# Nanobody substitutions against a Paenibacillus peptidase S24-like protein

The surface covered by this nanobody lay on a peptidase S24-like protein from Paenibacillus. It combined strands bearing hydrophobic and polar side chains with loops rich in prolines and acidic residues. All structures and binding outcomes described here were computed from models of the complex, and none was measured.

Target sequence, possibly a single domain of the protein: MGKFFYRVNDDGMSGDYIHDGDLVLISETQYVSPNEISAIASDLDISRILLRRVTTDGSVYILVPSNPEYELESREEILVVGKVIKKVI

Starting nanobody: QVQLQESGGGLVQPGGSLRLSCAASGTTVSSVSMGWYRQAPGKERELVASILVLGGEIYAESVEGRFTISRDNVKNTLYLQMNSLKPEDTAMYYCRDYGSKSWGQGTQVTVSS

The two are predicted to dock like this:
């Protein structure tokens, strides 16, 4: 599993100073840790990646944005493609 | 209607501790996901910590290991225990109810020598 750059396409993690248009470095992984920012494939477009913290709450995954204007999402299944390891620009 | 009132802020020296409280009405703190955010002058509001309905906790990297989010269902109050405070923790701290999208008015924390 390698690393790749990703151009952020929403403001969901602006509470971590990550904004639309920023470039981040993502380390490939299928695992989540609740305090890391996970890269999640969209179920509508696998070329689109969503950056969120992810944890379990009972039997579901909760996607937690750090931008308070974005809603928490619950999902029964997720496809994790990586985690953010640094903001490049 | 949900109302949130923060308290417990103040002036503290580096290395000190504070406990913030967020008294809630119109909701039950154990039935909703809630969080703490902070905003320093000239900066965006940033996530500090969240607690989910079943007790899952999330912390920003900058506070992990120093801050603890908790709640008291009897007092219907959300807490943030802040230890080993640093000047960069200086900010207005806000309580957030994710369910109703409500904010409190904020409580100021100032860490200064």

Residues are numbered sequentially along each chain, without an antibody numbering scheme.

The nanobody's CDR2 loop lay against target Arg53, Thr55, Asp57, Ile62 and Val64, while CDR3 met target Pro68, Glu71 and Leu72. Framework residues reached target Gly15, Tyr17, His19, Asn35, Ser66 and Pro68. Each trial made a substitution in the current lead, initially the starting nanobody, and was compared with that lead.

## Trial 1: p.Leu52Asn

Leu52 in CDR2 packed against target Asp57 and Ile62. Replacing it with asparagine was predicted to destabilize the complex greatly, and the lead was kept. The variant could not be placed reliably on the target. A polar amide probably made a poor substitute for leucine beside the hydrocarbon side chain of Ile62.

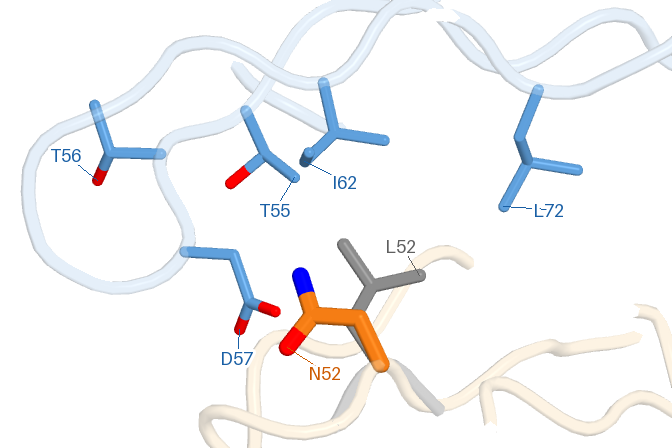
The p.Leu52Asn variant is laid onto the lead's pose, with the old side chain gray, the new one orange, and target residues including Asp57 and Ile62 blue. Each close-up shows one of several predicted models, with close polar atoms joined by dashes; the description keeps to bonds found in a majority of the models.

## Trial 2: p.Arg96Asp

Arg96 in CDR3 rested on target Pro68 and hydrogen-bonded to its backbone. With aspartate there, predicted affinity was lower, so the substitution was dropped. The binding geometry was uncertain, but a carboxylate would plausibly be unwelcome beside a nonpolar proline in a loop that also carried Glu69 and Glu71.

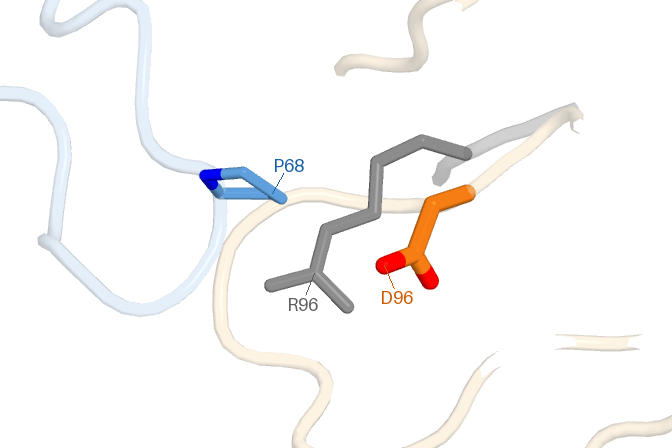
Substitution p.Arg96Asp is shown with target Pro68.

## Trial 3: p.Ser33Ile

Ser33 in CDR1 only grazed target Leu72. The modelled interaction became much weaker when it was changed to isoleucine, and the lead stood. No dependable arrangement of the complex emerged. Isoleucine branches close to the backbone and may have fitted awkwardly, although the contacts did not establish a cause.

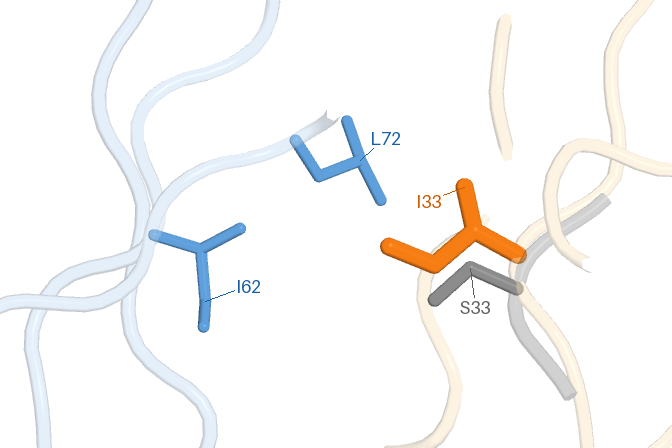
Substitution p.Ser33Ile is shown with target Ile62 and Leu72.

## Trial 4: p.Gly56Lys

Gly56 in CDR2 made marginal contact with target Asp57. Lysine at this position gave far lower predicted affinity and was discarded. The model settled on no trustworthy pose, so there was no evidence of a salt bridge to Asp57, and the reason for the loss remained unclear.

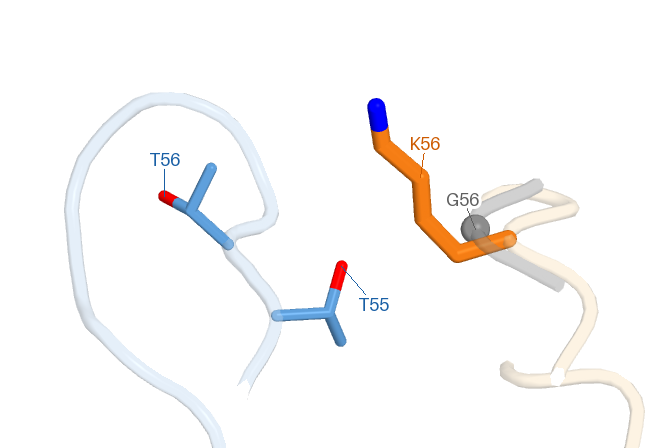
Substitution p.Gly56Lys is shown with target Thr55 and Thr56.

## Trial 5: p.Gly56Leu

The same glycine, at the fringe of target Asp57, was next changed to leucine. This was predicted to destabilize the complex and was not retained.

Leu56 packed against target Thr55 and Asp57, and nanobody Arg96 gained a salt bridge to target Glu69. However, Asp57 lost its packing with nanobody Leu52 and its backbone hydrogen bond with nanobody Leu54. The new contacts apparently did not make up for those displaced.

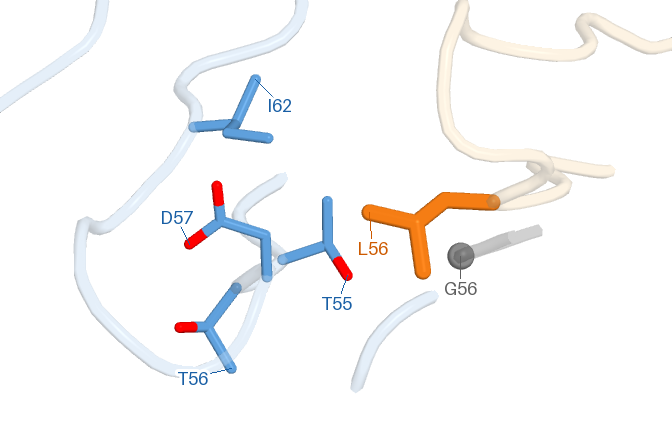
Substitution p.Gly56Leu is shown with target Thr55, Thr56, Asp57 and Ile62.

## Trial 6: p.Tyr98Phe

Tyr98 in CDR3 lay against target Leu72. Phenylalanine, which lacks only the hydroxyl group, made the modelled interaction much weaker, and tyrosine stayed. The variant had no well-defined binding mode. The hydroxyl may have mattered, but the lead showed no hydrogen bond from it to the target that would explain the loss.

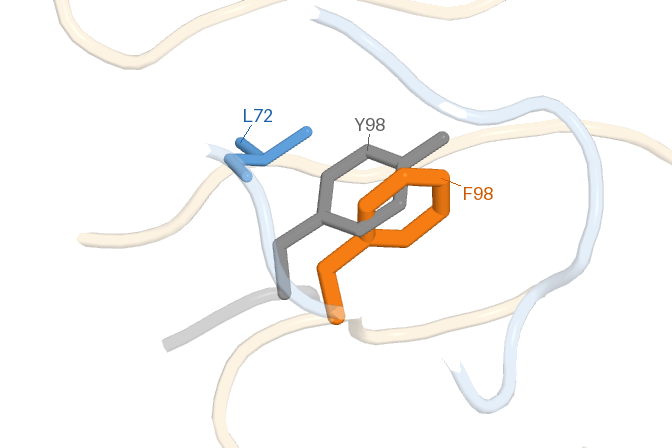
Substitution p.Tyr98Phe is shown with target Leu72.

## Trial 7: p.Leu54Asn

Leu54 in CDR2 touched target Asp57 through both packing and a backbone hydrogen bond. Asparagine left predicted affinity essentially unchanged, and the lead was kept.

Asn54 only brushed target Thr55, Thr56, Asp57 and Ile62, while nanobody Leu52 traded its contact with Asp57 for packing on target Thr55 and Val64. Position 54 therefore seemed not to need a hydrophobic side chain.

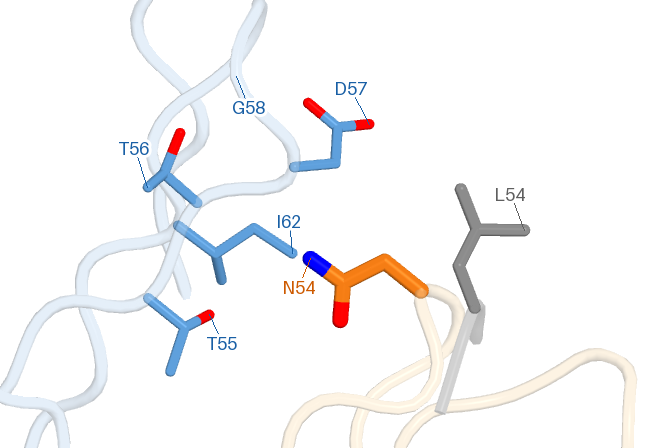
Substitution p.Leu54Asn is shown with target Thr55, Thr56, Asp57 and Ile62.

## Trial 8: p.Tyr98Arg

Here arginine replaced the tyrosine that rested on target Leu72. Predicted affinity fell sharply, and the variant was set aside. Its position on the target was unresolved. A flexible, charged side chain was probably a poor partner for leucine, although charge could not account for the earlier phenylalanine result.

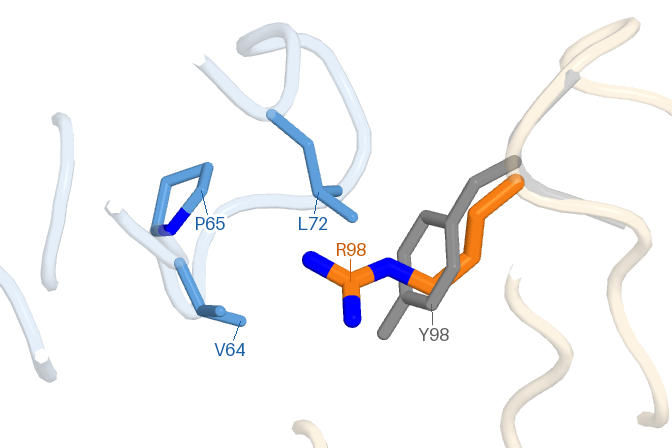
The p.Tyr98Arg variant is laid onto the lead's pose beside target Val64, Pro65 and Leu72.

## Trial 9: p.Leu54Glu

Leu54, with its packing and backbone hydrogen bond to target Asp57, was changed to glutamate. The substitution was predicted to destabilize the complex severely and was not adopted. No credible pose was obtained. Since neutral asparagine had been tolerated, repulsion between the new carboxylate and Asp57 was a likelier cause than the loss of leucine.

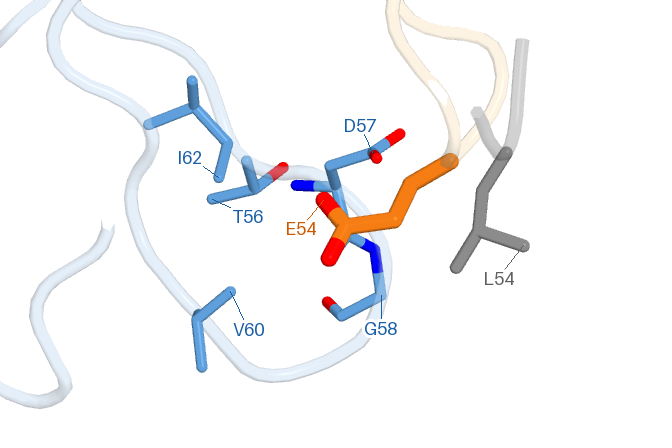
The p.Leu54Glu variant is laid onto the lead's pose near target Thr56, Asp57 and Ile62.

## Trial 10: p.Tyr98Gly

Changing Tyr98 to glycine removed the side chain that covered target Leu72. The modelled interaction weakened greatly, leaving the lead in place. The complex could not be modelled with confidence. Glycine offered no side-chain packing and may also have made CDR3 more flexible.

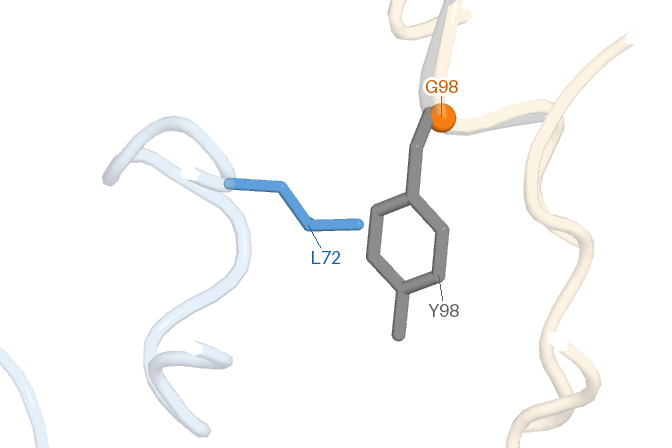
The p.Tyr98Gly variant is laid onto the lead's pose beside target Leu72.

## Trial 11: p.Leu52Glu

Glutamate took the place of Leu52, which lay against target Asp57 and Ile62. Predicted affinity was far lower, so leucine was kept. As with asparagine, the binding mode was uncertain. Both results suggested a need for a nonpolar side chain, and glutamate may also have been repelled by Asp57.

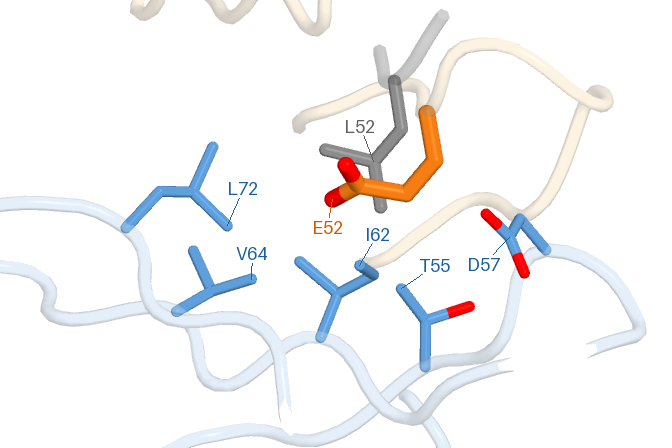
Substitution p.Leu52Glu is shown with target Thr55, Asp57, Ile62 and Val64.

## Trial 12: p.Arg96Phe

Arg96, which contacted both the ring and the backbone of target Pro68, was changed to phenylalanine. This was predicted to stabilize the complex greatly, and the variant became the current lead.

Phe96 packed on Pro68 without the arginine's hydrogen bond. Nanobody Lys101 gained hydrogen bonds to the backbone of target Pro68 and Tyr70, and nanobody Tyr37 gained packing on target Ser66. Removing a charge from beside the proline may have let these neighbors settle against the loop. This trial could not separate that effect from any contribution of the aromatic ring.

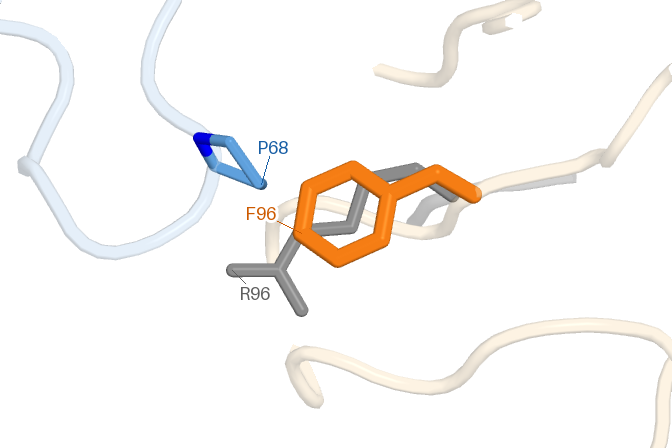
Substitution p.Arg96Phe is shown with target Pro68.

## Trial 13: p.Ser33Arg

In the lead carrying Phe96, Ser33 still scarcely reached target Leu72. Arginine made no appreciable difference to the modelled interaction and was not carried forward.

Arg33 packed on Leu72 and hydrogen-bonded to the backbone of target Pro65. Meanwhile, nanobody Tyr37 lost its packing on target Ser66, and nanobody Leu52 and Leu54 lost packing and a hydrogen bond, respectively, with target Asp57. Gains and losses seemed to cancel. Room for arginine also argued against size alone as the problem with isoleucine, though the leads differed.

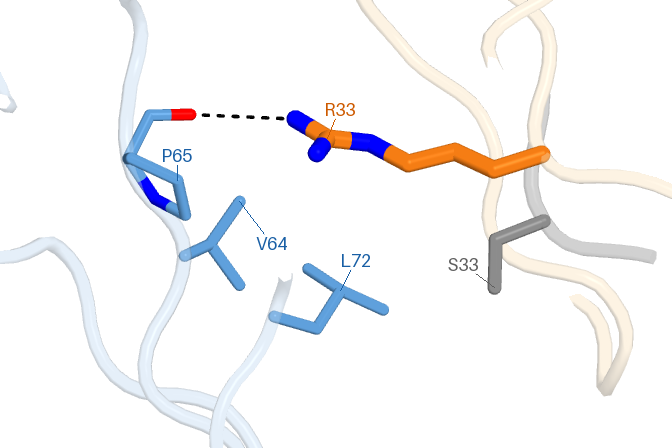
Substitution p.Ser33Arg is shown with target Val64, Pro65 and Leu72.

## Trial 14: p.Tyr98Leu

Tyr98, still packed against target Leu72, was changed to leucine. Predicted affinity dropped, and the lead was unchanged.

Leu98 hardly reached Leu72. In CDR2, Leu52 lost its packing on target Asp57 and Ile62, and Leu54 lost its backbone hydrogen bond to Asp57. Taken with the phenylalanine result, this suggested that hydrophobicity alone could not replace tyrosine's reach and polar tip.

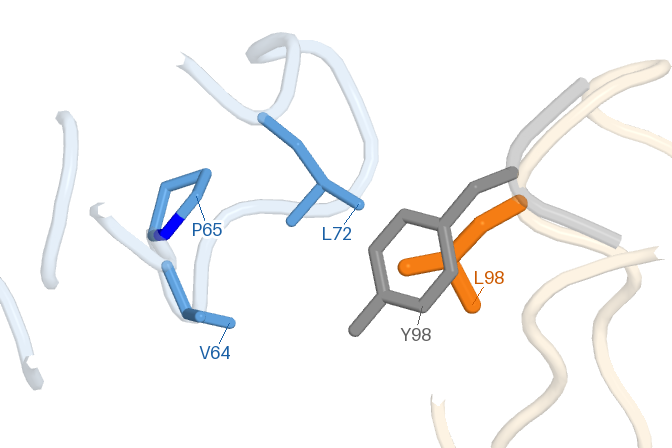
Substitution p.Tyr98Leu is shown with target Val64, Pro65 and Leu72.

## Trial 15: p.Leu54Arg

Arginine replaced Leu54, which packed on target Asp57 and bonded to it through the backbone. The complex was predicted to be about as stable as before, so the lead was retained.

Arg54 packed against Asp57 and formed a salt bridge with it. However, nanobody Leu52 and Gly56 lost contacts with Asp57, and nanobody Ile58 came away from target Thr55. Positive charge appeared to suit the site better than negative charge had, but these losses may have offset the salt bridge.

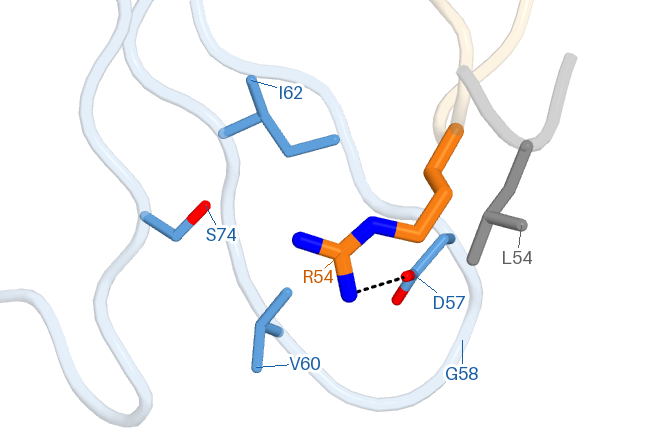
Substitution p.Leu54Arg is shown with target Asp57, Val60 and Ile62.

## Trial 16: p.Gly56Phe

In the current lead, Gly56 made a backbone hydrogen bond to target Asp57. Predicted affinity held steady with phenylalanine, which was not adopted.

The ring spread across target Thr55, Thr56, Asp57 and Ile62, while nanobody Leu52 and Leu54 lost their contacts with Asp57. Its broad packing may have repaid that cost better than leucine's had, although the two were tried in different leads. Glycine was evidently not essential.

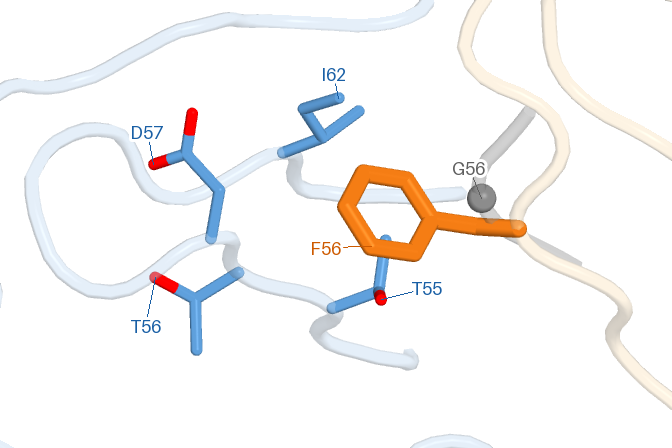
Substitution p.Gly56Phe is shown with target Thr55, Thr56, Asp57 and Ile62.

## Trial 17: p.Lys101Tyr

Lys101 in CDR3 formed a salt bridge with target Glu71 and hydrogen bonds to the backbone of target Pro68 and Tyr70. With tyrosine in its place, the modelled interaction became far weaker, and lysine was kept.

Tyr101 only skimmed Pro68 and Glu71, and nanobody Leu52 and Gly56 lost contacts with target Asp57. Lysine's ammonium group can satisfy a carboxylate and backbone carbonyls together, a role that a neutral phenol probably could not fill.

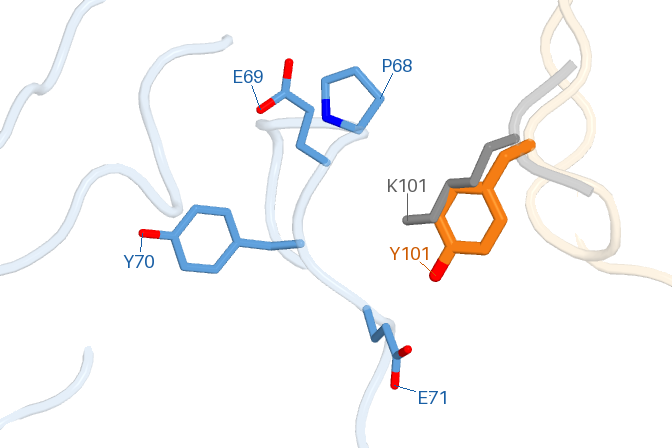
Substitution p.Lys101Tyr is shown with target Pro68, Glu69, Tyr70 and Glu71.

## Trial 18: p.Leu52Ile

Leu52, now packed against target Thr55, Asp57 and Ile62, was changed to its isomer isoleucine. Predicted affinity was higher, and this variant, which also carried Phe96, became the current lead.

Ile52 packed on target Thr55, Ile62 and Val64, and nanobody Gly55 gained a backbone hydrogen bond to Thr55. Nanobody Leu54 and Gly56 lost their backbone hydrogen bonds to Asp57, and nanobody Ile58 lost its packing on Thr55. Isoleucine's branching seemed to direct its nonpolar surface away from the aspartate and toward the better-matched strand residues.

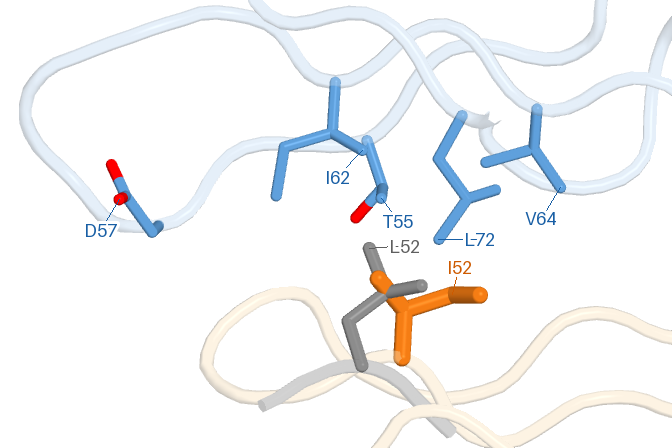
Substitution p.Leu52Ile is shown with target Thr55, Asp57, Ile62 and Val64.

## Trial 19: p.Phe96Ser

Phe96, resting on target Pro68, was replaced with serine. The modelled interaction was about equally strong, and the lead kept phenylalanine.

Ser96 still packed on Pro68. Nanobody Glu46 gained a hydrogen bond to target Tyr17, while nanobody Leu47 and Tyr98 gained packing on target Gly15 and Val64, respectively. Nanobody Tyr37 lost its contacts with target Ser66, and nanobody Glu64 lost packing on target Asn35. Because a small polar residue matched a large aromatic one, the earlier gain probably owed more to replacing arginine with an uncharged residue than to the ring.

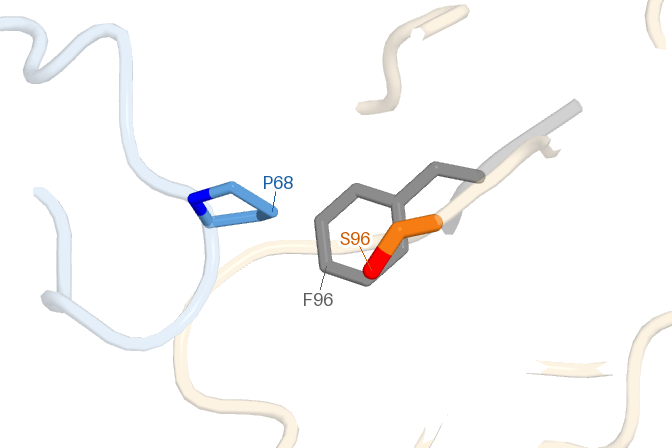
Substitution p.Phe96Ser is shown with target Pro68.

## The resulting nanobody

The best design combined p.Arg96Phe and p.Leu52Ile. Its predicted affinity was far higher than that of the starting nanobody, and its interface was modelled with confidence.

Final sequence: QVQLQESGGGLVQPGGSLRLSCAASGTTVSSVSMGWYRQAPGKERELVASIIVLGGEIYAESVEGRFTISRDNVKNTLYLQMNSLKPEDTAMYYCFDYGSKSWGQGTQVTVSS

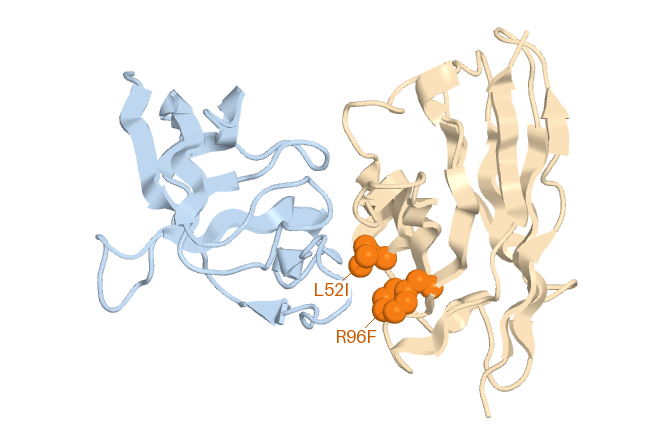
The whole final complex is shown with the target pale blue, the nanobody pale orange, and the substituted side chains Ile52 and Phe96 as orange spheres.

## What this target wants from a binder

On the target's strands, the predictions favored a nonpolar residue at nanobody position 52, with isoleucine fitting best against target Thr55, Ile62 and Val64. Around target Pro68, they favored an uncharged residue at position 96, either phenylalanine or serine, with Lys101 engaging target Glu71 and the nearby backbone. Tyrosine at position 98, against target Leu72, outperformed every replacement tried.

Other contacts supported the final model but were never tested by substitution. Nanobody Tyr37 and Trp103 flanked target Pro68, Glu44 and Glu46 met target Tyr17, and Leu47 met target Gly15 and Ser66. Nanobody Ile58 packed on target Arg53 and Val64, while Tyr59 and Glu64 bonded to target Asn35.

The predictions disfavored asparagine at nanobody position 52, acidic residues at 52, 54 and 96, isoleucine at 33, lysine or leucine at 56, and tyrosine in place of Lys101. Positions 33, 54 and 56 tolerated some alternatives, but new contacts there came with losses elsewhere and brought no predicted gain in affinity.